Interviewer: The target is a carbohydrate-binding domain-containing protein from Eubacteriales.

Target sequence: MEYQVHTIGTRAELPACPVFLIDHFQWTCRRRPAAWGRMGYLRDTGLCVELVCEERDPLRVYHNPQDPVCRDSALEAFFAFGDLPGEPVRNDGFYCNFELNANGAMYAKLGRGRKNRRPLTPEEYALCSPRAQLGAQSWSAELTVPEALLASQLGRAPFSPGGQFFCNFYKISESPDIEHYVSFSPVDSEKPNFHLPECFARAVLI

Starting nanobody, numbered sequentially: QVQLQESGGGLVQAGGSLRLSCAASGSLDGINLMGWYRQAPGKQREFVAISYSLTTFYAGSVKGRFTISRDNAKNTVYLQMNSLEPEDTAVYYCNVVIRSGNYWGQGTQVTVSA

Structure prediction before any mutation:
């Protein structure tokens, strides 16, 4: 899987970025919602991400920052980076994840390997500007992944012209009655686990 | 591979209507997103409309005037454009998104005269 990340001058240009489908249904799927998204690189800001799901009345019990929104209906964005530019990503390497429900509550962590990740600070969280919108037949989530945050964590610039990073996007609920797991890039795991950077798609900055 | 064939563009007076068609052929899995984008001279390509599953999405500038629809038996997407304005003048591109790729038509010119 590969995604071409367009550079945009304003957030209003995001709708012209390439669409990706979140359509690999994995493990137990009691629901099969249609989901998709767009991503662009906004100069001097970071990644702008919009995720959309055709799901009426999405489960949305959680309202607060860092609530476990994967137990609701959630849209998720994961990003991984090699230790040096051009290096392959590893499951024990640096990655971050951003998970939103239809209330716009976000759960987000970053760090090296699943066990060593920390939650975003309240200031870091606010820079992401997480939002959700409810429609009659669908809902959407959007966020910013701040370039300065990634640079501070990596000790290098995360984005350069023609450079690469790795990403995956998911639609999920762990609620038993509606349980489902859907990915943009297939996840090679016997049991449910989205925290596998080695399964992520290659993203190329254009 | 997916091949796209667009039709229905042309010249029309302001207030008029046109219907664009885009027929898709090739390796189309059961899940796809079909859409329309446009590009005016000297401007960036912009989103017009998307149809995916049971849901349609429109750019704010065309909502209420344009209608996207599909005939899944023919793998064809349509754009009904009503109440056309000179600002709608552009090359209109069909887009099909499947698991393996993002495919674009060659474009069809729509010209709206005052």
């Amino acid at each position: 899987m590969e995604y071409q990340v367009h550079t945009i001058g304003t957030r209003a240009e995001l709708p012209a970025c390439p669409v990706f489908l979140i359509d690999h249904f994995q493990w137990t799927c009691r629901r099969r919602p249609a989901a998709w998204g767009r991503m662009g690189y906004l100069r001097d800001t970071g990644l702008c991400v919009e995720l959309v799901c055709e799901e009426r009345d999405p489960l949305r019990v959680y309202h607060n920052p860092q609530d476990p929104v994967c137990r609701d209906s959630a849209l998720e964005a994961f990003f991984a980076f090699g230790d040096l530019p051009g290096e392959p990503v590893r499951n024990d390497g640096f990655y971050c994840n951003f998970e939103l429900n239809a209330n716009g509550a976000m759960y987000a962590k970053l760090g090296r390997g699943r066990k060593n990740r920390r939650p975003l600070t309240p200031e870091e969280y606010a820079l992401c500007s997480p939002r959700a919108q409810l429609g009659a037949q669908s809902w959407s989530a959007e966020l910013t992944v701040p370039e300065a945050l990634l640079a501070s964590q990596l000790g290098r610039a995360p984005f350069s012209p023609g450079g690469q990073f790795f990403c995956n996007f998911y639609k999920i609920s762990e609620s038993p009655d509606i349980e489902h797991y859907v990915s943009f890039s297939p996840v090679d795991s016997e049991k449910p686990n989205f925290h596998l950077p080695e399964c992520f798609a290659r993203a190329v900055l254009i | 591979q997916v091949q796209l064939q667009e039709s229905g563009g042309g010249l029309v007076q302001a207030g008029g209507s046109l219907r664009l068609s885009c027929a898709a052929s090739g390796s189309l899995d059961g899940i796809n997103l079909m859409g329309w984008y446009r590009q005016a001279p000297g401007k960036q390509r912009e989103f017009v409309a998307i149809s995916y599953s049971l849901t349609t999405f429109y750019a704010g500038s065309v909502k209420g005037r344009f209608t996207i629809s599909r005939d899944n038996a023919k793998n064809t997407v349509y754009l009904q454009m009503n109440s056309l304005e000179p600002e709608d003048t552009a090359v209109y591109y069909c887009n099909v998104v499947i698991r393996s790729g993002n495919y674009w038509g060659q474009g069809t010119q729509v010209t709206v005269s005052a």

Designer: Every structure and effect described here comes from computer prediction rather than measurement.

Interviewer: The first candidate is S53R in the binder's CDR2, where serine hydrogen-bonds to target E54. Is it a predicted improvement?

Designer: No, a step backward. The model finds no reliable docking, so the cause is unclear. The starting design remains the reference.

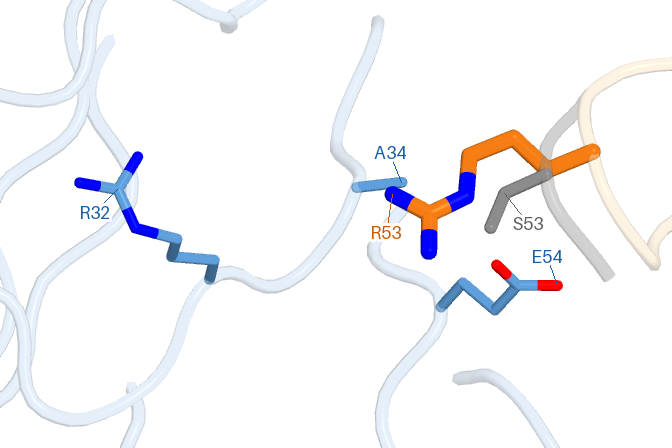
S53R near target R32, A34 and E54, with the old side chain gray, the new one orange and target residues blue. Dashes in these pictures mark polar contacts in a single prediction; the discussion ignores those that don't recur across predictions.

Interviewer: In CDR1, I31 grazes target L21, D23 and F25. Does I31L make it bind better?

Designer: Yes, predicted binding rises sharply, and this becomes the reference. Leucine only brushes target L21, so contacts don't explain the gain. Branching farther from the backbone may suit the loop.

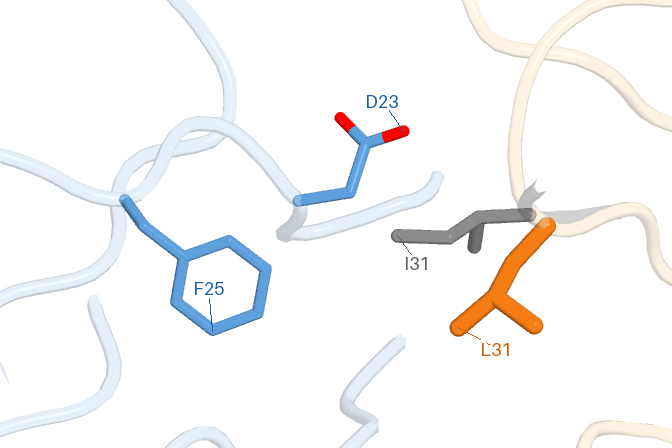
I31L beside target D23 and F25.

Interviewer: CDR2's I50 lightly touches target V19 and R38. Does I50E weaken the hold?

Designer: Yes, the predicted hold is much weaker, with no trustworthy pose. Despite the nearby arginine, a charge probably sits poorly beside target V19 and W36.

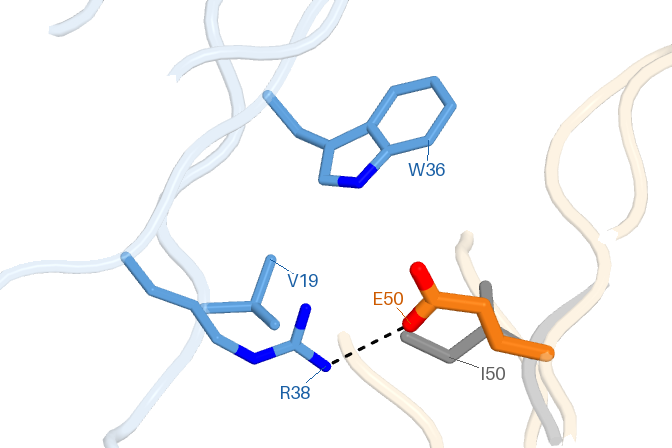
I50E with target V19, W36 and R38.

Interviewer: N102 in CDR3 hydrogen-bonds to the backbone of target V19. Is N102Y an improvement?

Designer: No, it's predicted to be a big step back, and the docking becomes uncertain. The ring may be too bulky here.

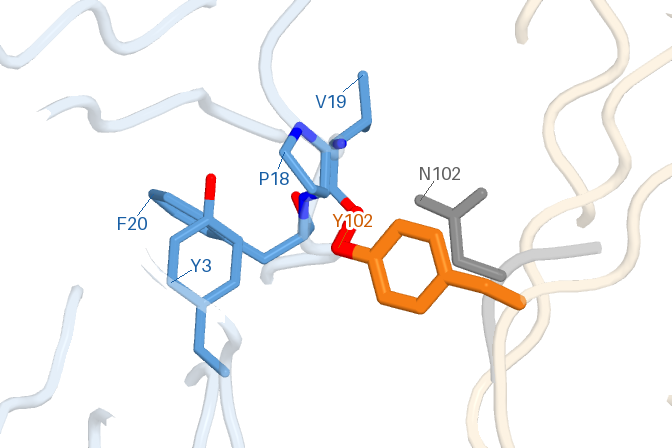
N102Y near target P18, V19 and F20.

Interviewer: The binder's L54, in CDR2, makes a backbone hydrogen bond to target E54. Does L54A help binding?

Designer: No, predicted binding is far worse, with no dependable placement. Alanine could make the same backbone bond, so a longer side chain may help support the loop.

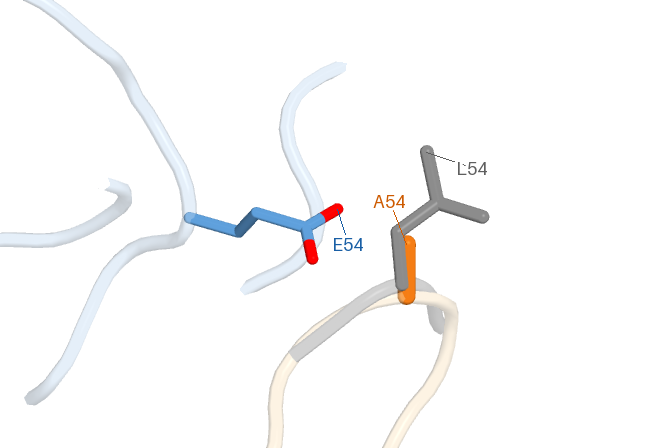
L54A, overlaid on the earlier pose, beside target E54.

Interviewer: Take I50V with R99T. I50 skims target V19 and R38, while CDR3's R99 salt-bridges D23 and hydrogen-bonds to its backbone and to H24. Does the hold suffer?

Designer: Yes, severely in the prediction, and no convincing complex forms. Threonine lacks arginine's reach and charge, a plausible cause, but valine could also contribute.

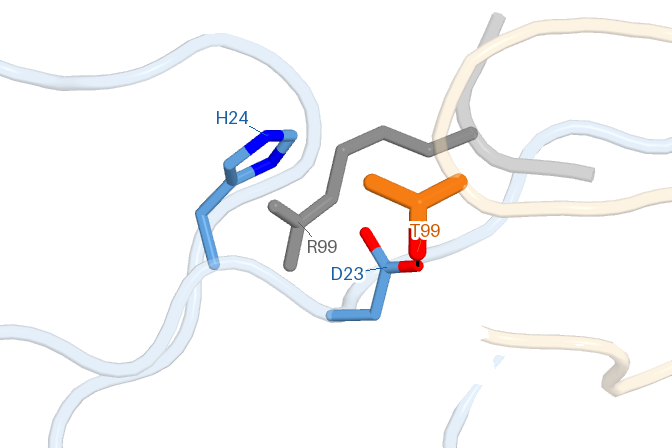
R99T beside target D23 and H24.

Interviewer: What about L33F with N102R? CDR1's L33 rests against target L21 and W36, and N102 bonds to V19's backbone. Do they beat the reference?

Designer: No, they're predicted to fall far behind, without a settled pose. Both add bulk, so either might crowd the interface.

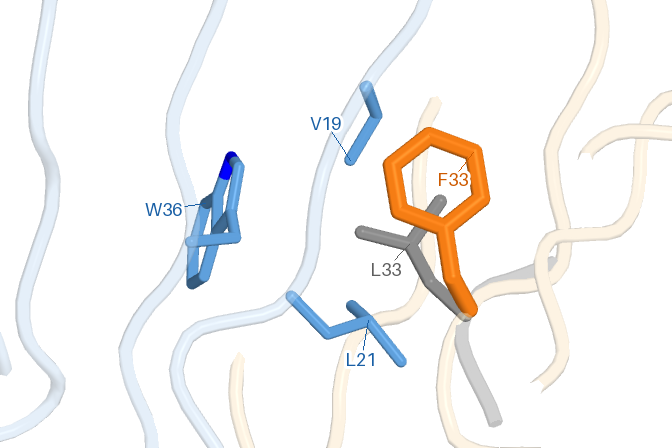
L33F, overlaid on the earlier pose, with target V19, L21 and W36.

Interviewer: F57 in CDR2 lies against target W36, V52 and S138. Does F57L bind better?

Designer: No, much worse by prediction, and its placement is unreliable. Leucine is hydrophobic too, but this patch probably needs the broad aromatic face.

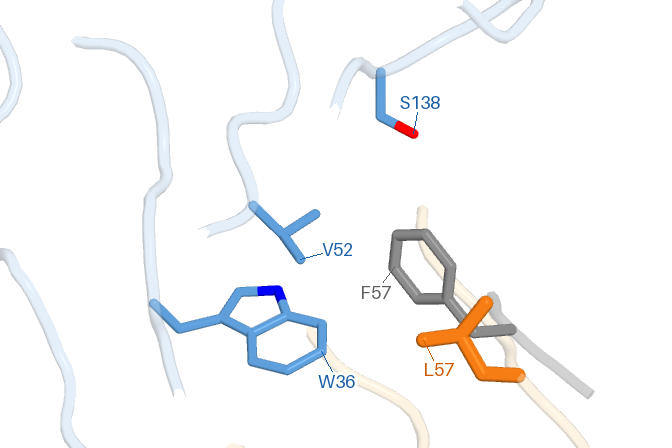
F57L with target W36, V52 and S138.

Interviewer: Back to L33, against target L21 and W36. Does L33I loosen the grip?

Designer: Yes, the modelled grip is far weaker. Isoleucine keeps those contacts and adds V19, and binder Y52 reaches A35. But binder Y37 and N102 lose hydrogen bonds to target R38 and V19, and V97 leaves L21. The changed branching may shift how the binder sits.

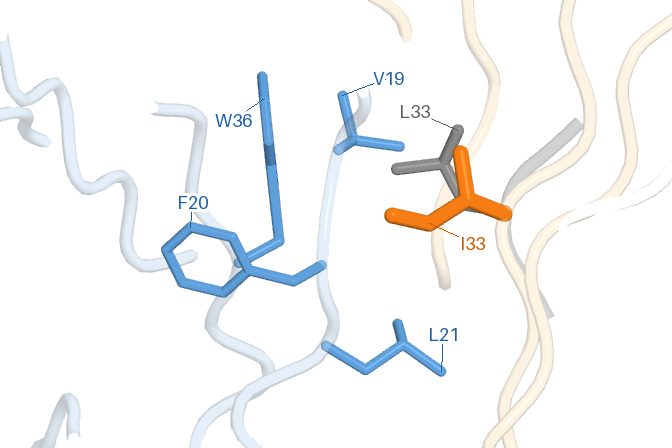
L33I among target V19, F20, L21 and W36.

Interviewer: Now Y52V with L54K. CDR2's Y52 contacts target L21, A34 and W36, and L54's backbone bonds to E54. Is that an improvement?

Designer: No, it's predicted to be on par, so the reference stays. Valine touches only W36, and lysine keeps the backbone bond. Binder L31 settles against target L21, D23 and A34, while L33 loses L21 and W36, and F57 loses target V52. Gains and losses may cancel.

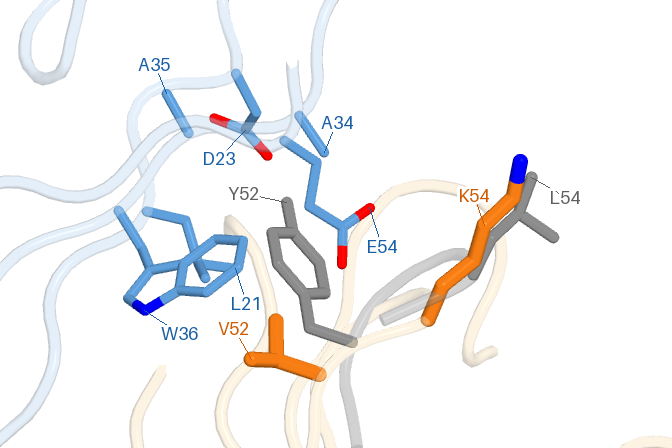
Y52V and L54K with target L21, A34, W36 and E54.

Interviewer: L31 just brushes target L21. Does L31Y raise binding?

Designer: No, predicted binding drops steeply, leaving no credible pose. Contacts don't explain it, though a large ring might disturb CDR1.

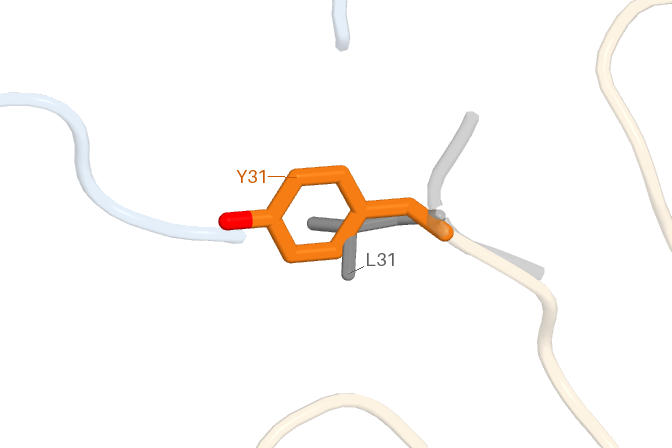
L31Y, with no target residue close enough to be drawn.

Interviewer: Consider I50E with T55N. I50 grazes target V19 and R38, and CDR2's T55 hydrogen-bonds to E54 through backbone and side chain. Is the hold reduced?

Designer: Yes, greatly, says the model, which can't place the binder with confidence. I50E already does that alone, so we learn little about asparagine.

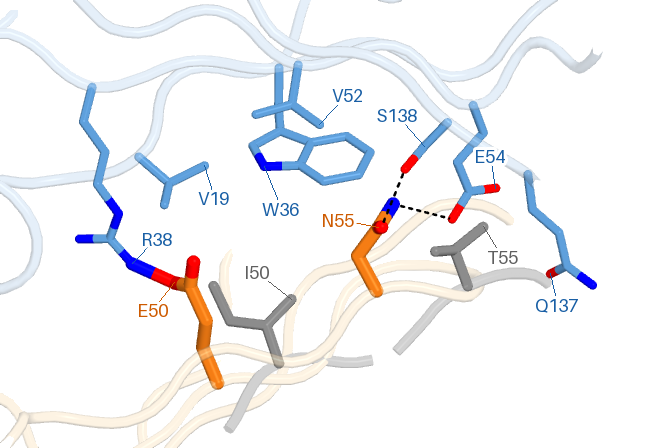
I50E and T55N with target V19, W36, R38, E54 and Q137.

Interviewer: Does N102L improve on the asparagine that bonds to target V19's backbone?

Designer: No, it's a large predicted setback, again with doubtful docking. Taken with tyrosine, this suggests the position prefers something compact and polar.

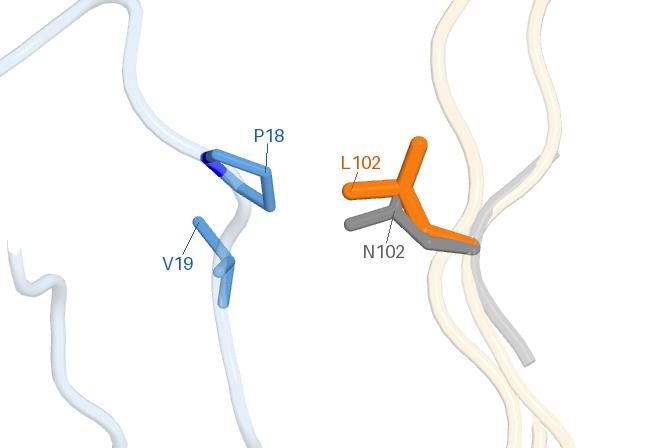
N102L, overlaid on the earlier pose, near target P18 and V19.

Interviewer: CDR3's I98 makes only glancing contact with target L21. Does I98S bind better?

Designer: Yes, predicted binding goes up, and I98S joins I31L in the reference. Serine still grazes L21, and N102 loses its bond to V19, so that bond appears dispensable. Contacts don't explain the gain; a small polar residue may relax CDR3.

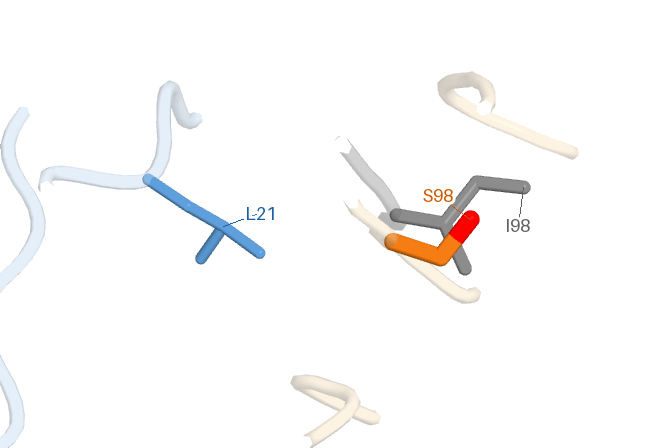
I98S near target L21.

Interviewer: With S98 lightly touching target L21, does S98V weaken the hold?

Designer: Yes, the computed hold falls a long way, though valine makes the same faint contact. Like isoleucine, it is hydrophobic and branches next to the backbone, which this loop may dislike.

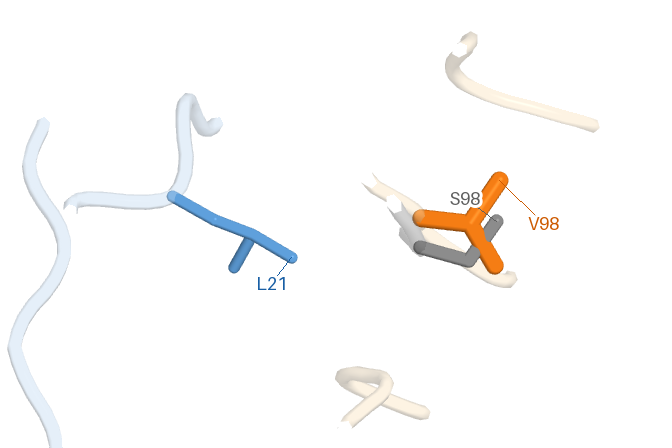
S98V near target L21.

Interviewer: T55 nestles against target E54 and bonds to it through the backbone. Is T55H an improvement?

Designer: No, a major predicted step backward, with no reliable arrangement. The ring is probably too large for threonine's niche.

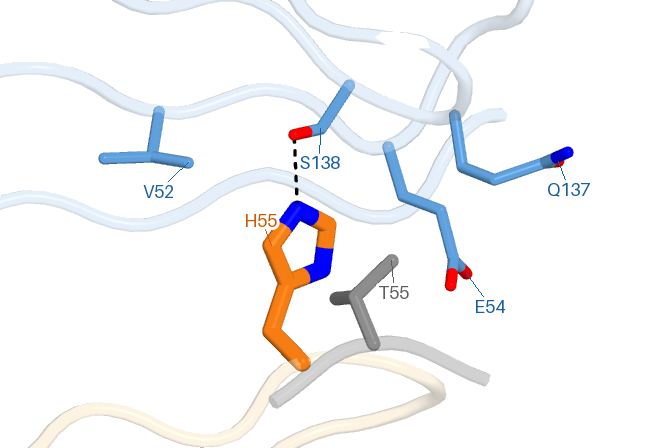
T55H with target V52, E54, Q137 and S138.

Interviewer: Suppose Y52F comes with S53R. Y52 touches target L21, A34 and W36, and S53 hydrogen-bonds to E54. Does binding increase?

Designer: Yes, it's predicted to rise, and both enter the reference. Phenylalanine keeps A34 and W36, while arginine lies against A34 and salt-bridges E54. Binder L31 gains A34, and L33 loses L21. The charge pairing may help, but S53R alone hurt the starting design, so it may depend on F52 or the earlier replacements. Neither edit can take sole credit.

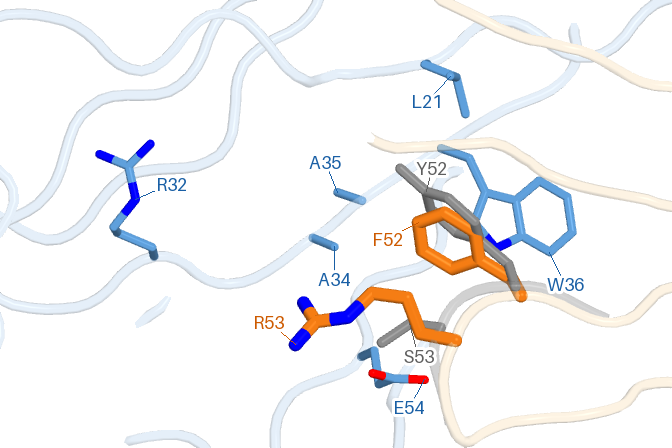
Y52F and S53R with target L21, A34, W36 and E54.

Interviewer: In this reference, T55 touches target Q137 and bonds to E54 through backbone and side chain. Does T55H reduce the hold here?

Designer: Yes, the predicted hold again drops heavily, and the pose is uncertain. The repeat suggests that threonine's small size and hydroxyl suit this spot.

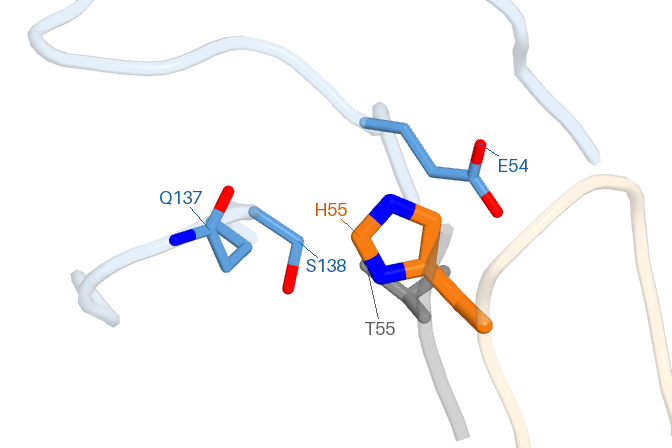
T55H beside target E54, Q137 and S138.

Interviewer: Which design comes out best overall?

Designer: The one carrying I31L, Y52F, S53R and I98S. It is predicted to bind far better than the start, with a confidently modelled interface.

Its sequence: QVQLQESGGGLVQAGGSLRLSCAASGSLDGLNLMGWYRQAPGKQREFVAISFRLTTFYAGSVKGRFTISRDNAKNTVYLQMNSLEPEDTAVYYCNVVSRSGNYWGQGTQVTVSA

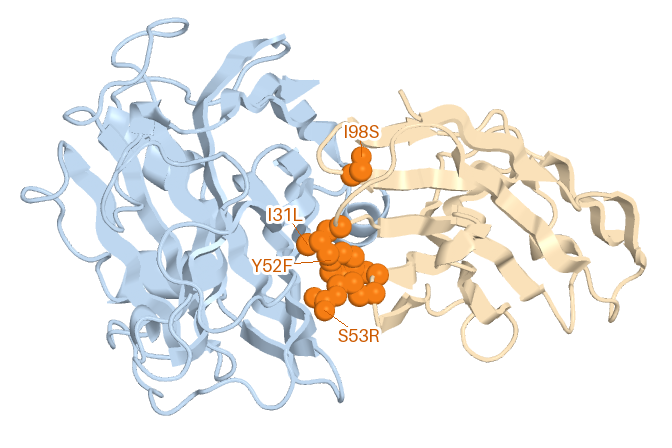
The final complex, with the target pale blue, the binder pale orange and the changed side chains as orange spheres.

Interviewer: What does this target want from a binder?

Designer: The predictions favor hydrophobic cover over the strand residue W36 and its neighbors, from binder L33, I50, F52 and F57. Leucine is preferred at 33 and an aromatic ring at 57, while 52 seems more tolerant. Binder V97 covers target V19 and L21, and framework F47 meets P15.

They also favor polar partners for two acidic target residues. D23 pairs with binder R99. E54 takes backbone bonds from binder L54 and T55, a bond from threonine's hydroxyl and, in the final setting, a salt bridge from R53. Position 54 seems to need a long side chain.

Lightly touching positions matter too, with leucine favored at binder 31 and serine at 98. The predictions argue against glutamate at 50, alanine at 54, large rings at 31 and 55, branched hydrophobic residues at 98, and bulky replacements for N102.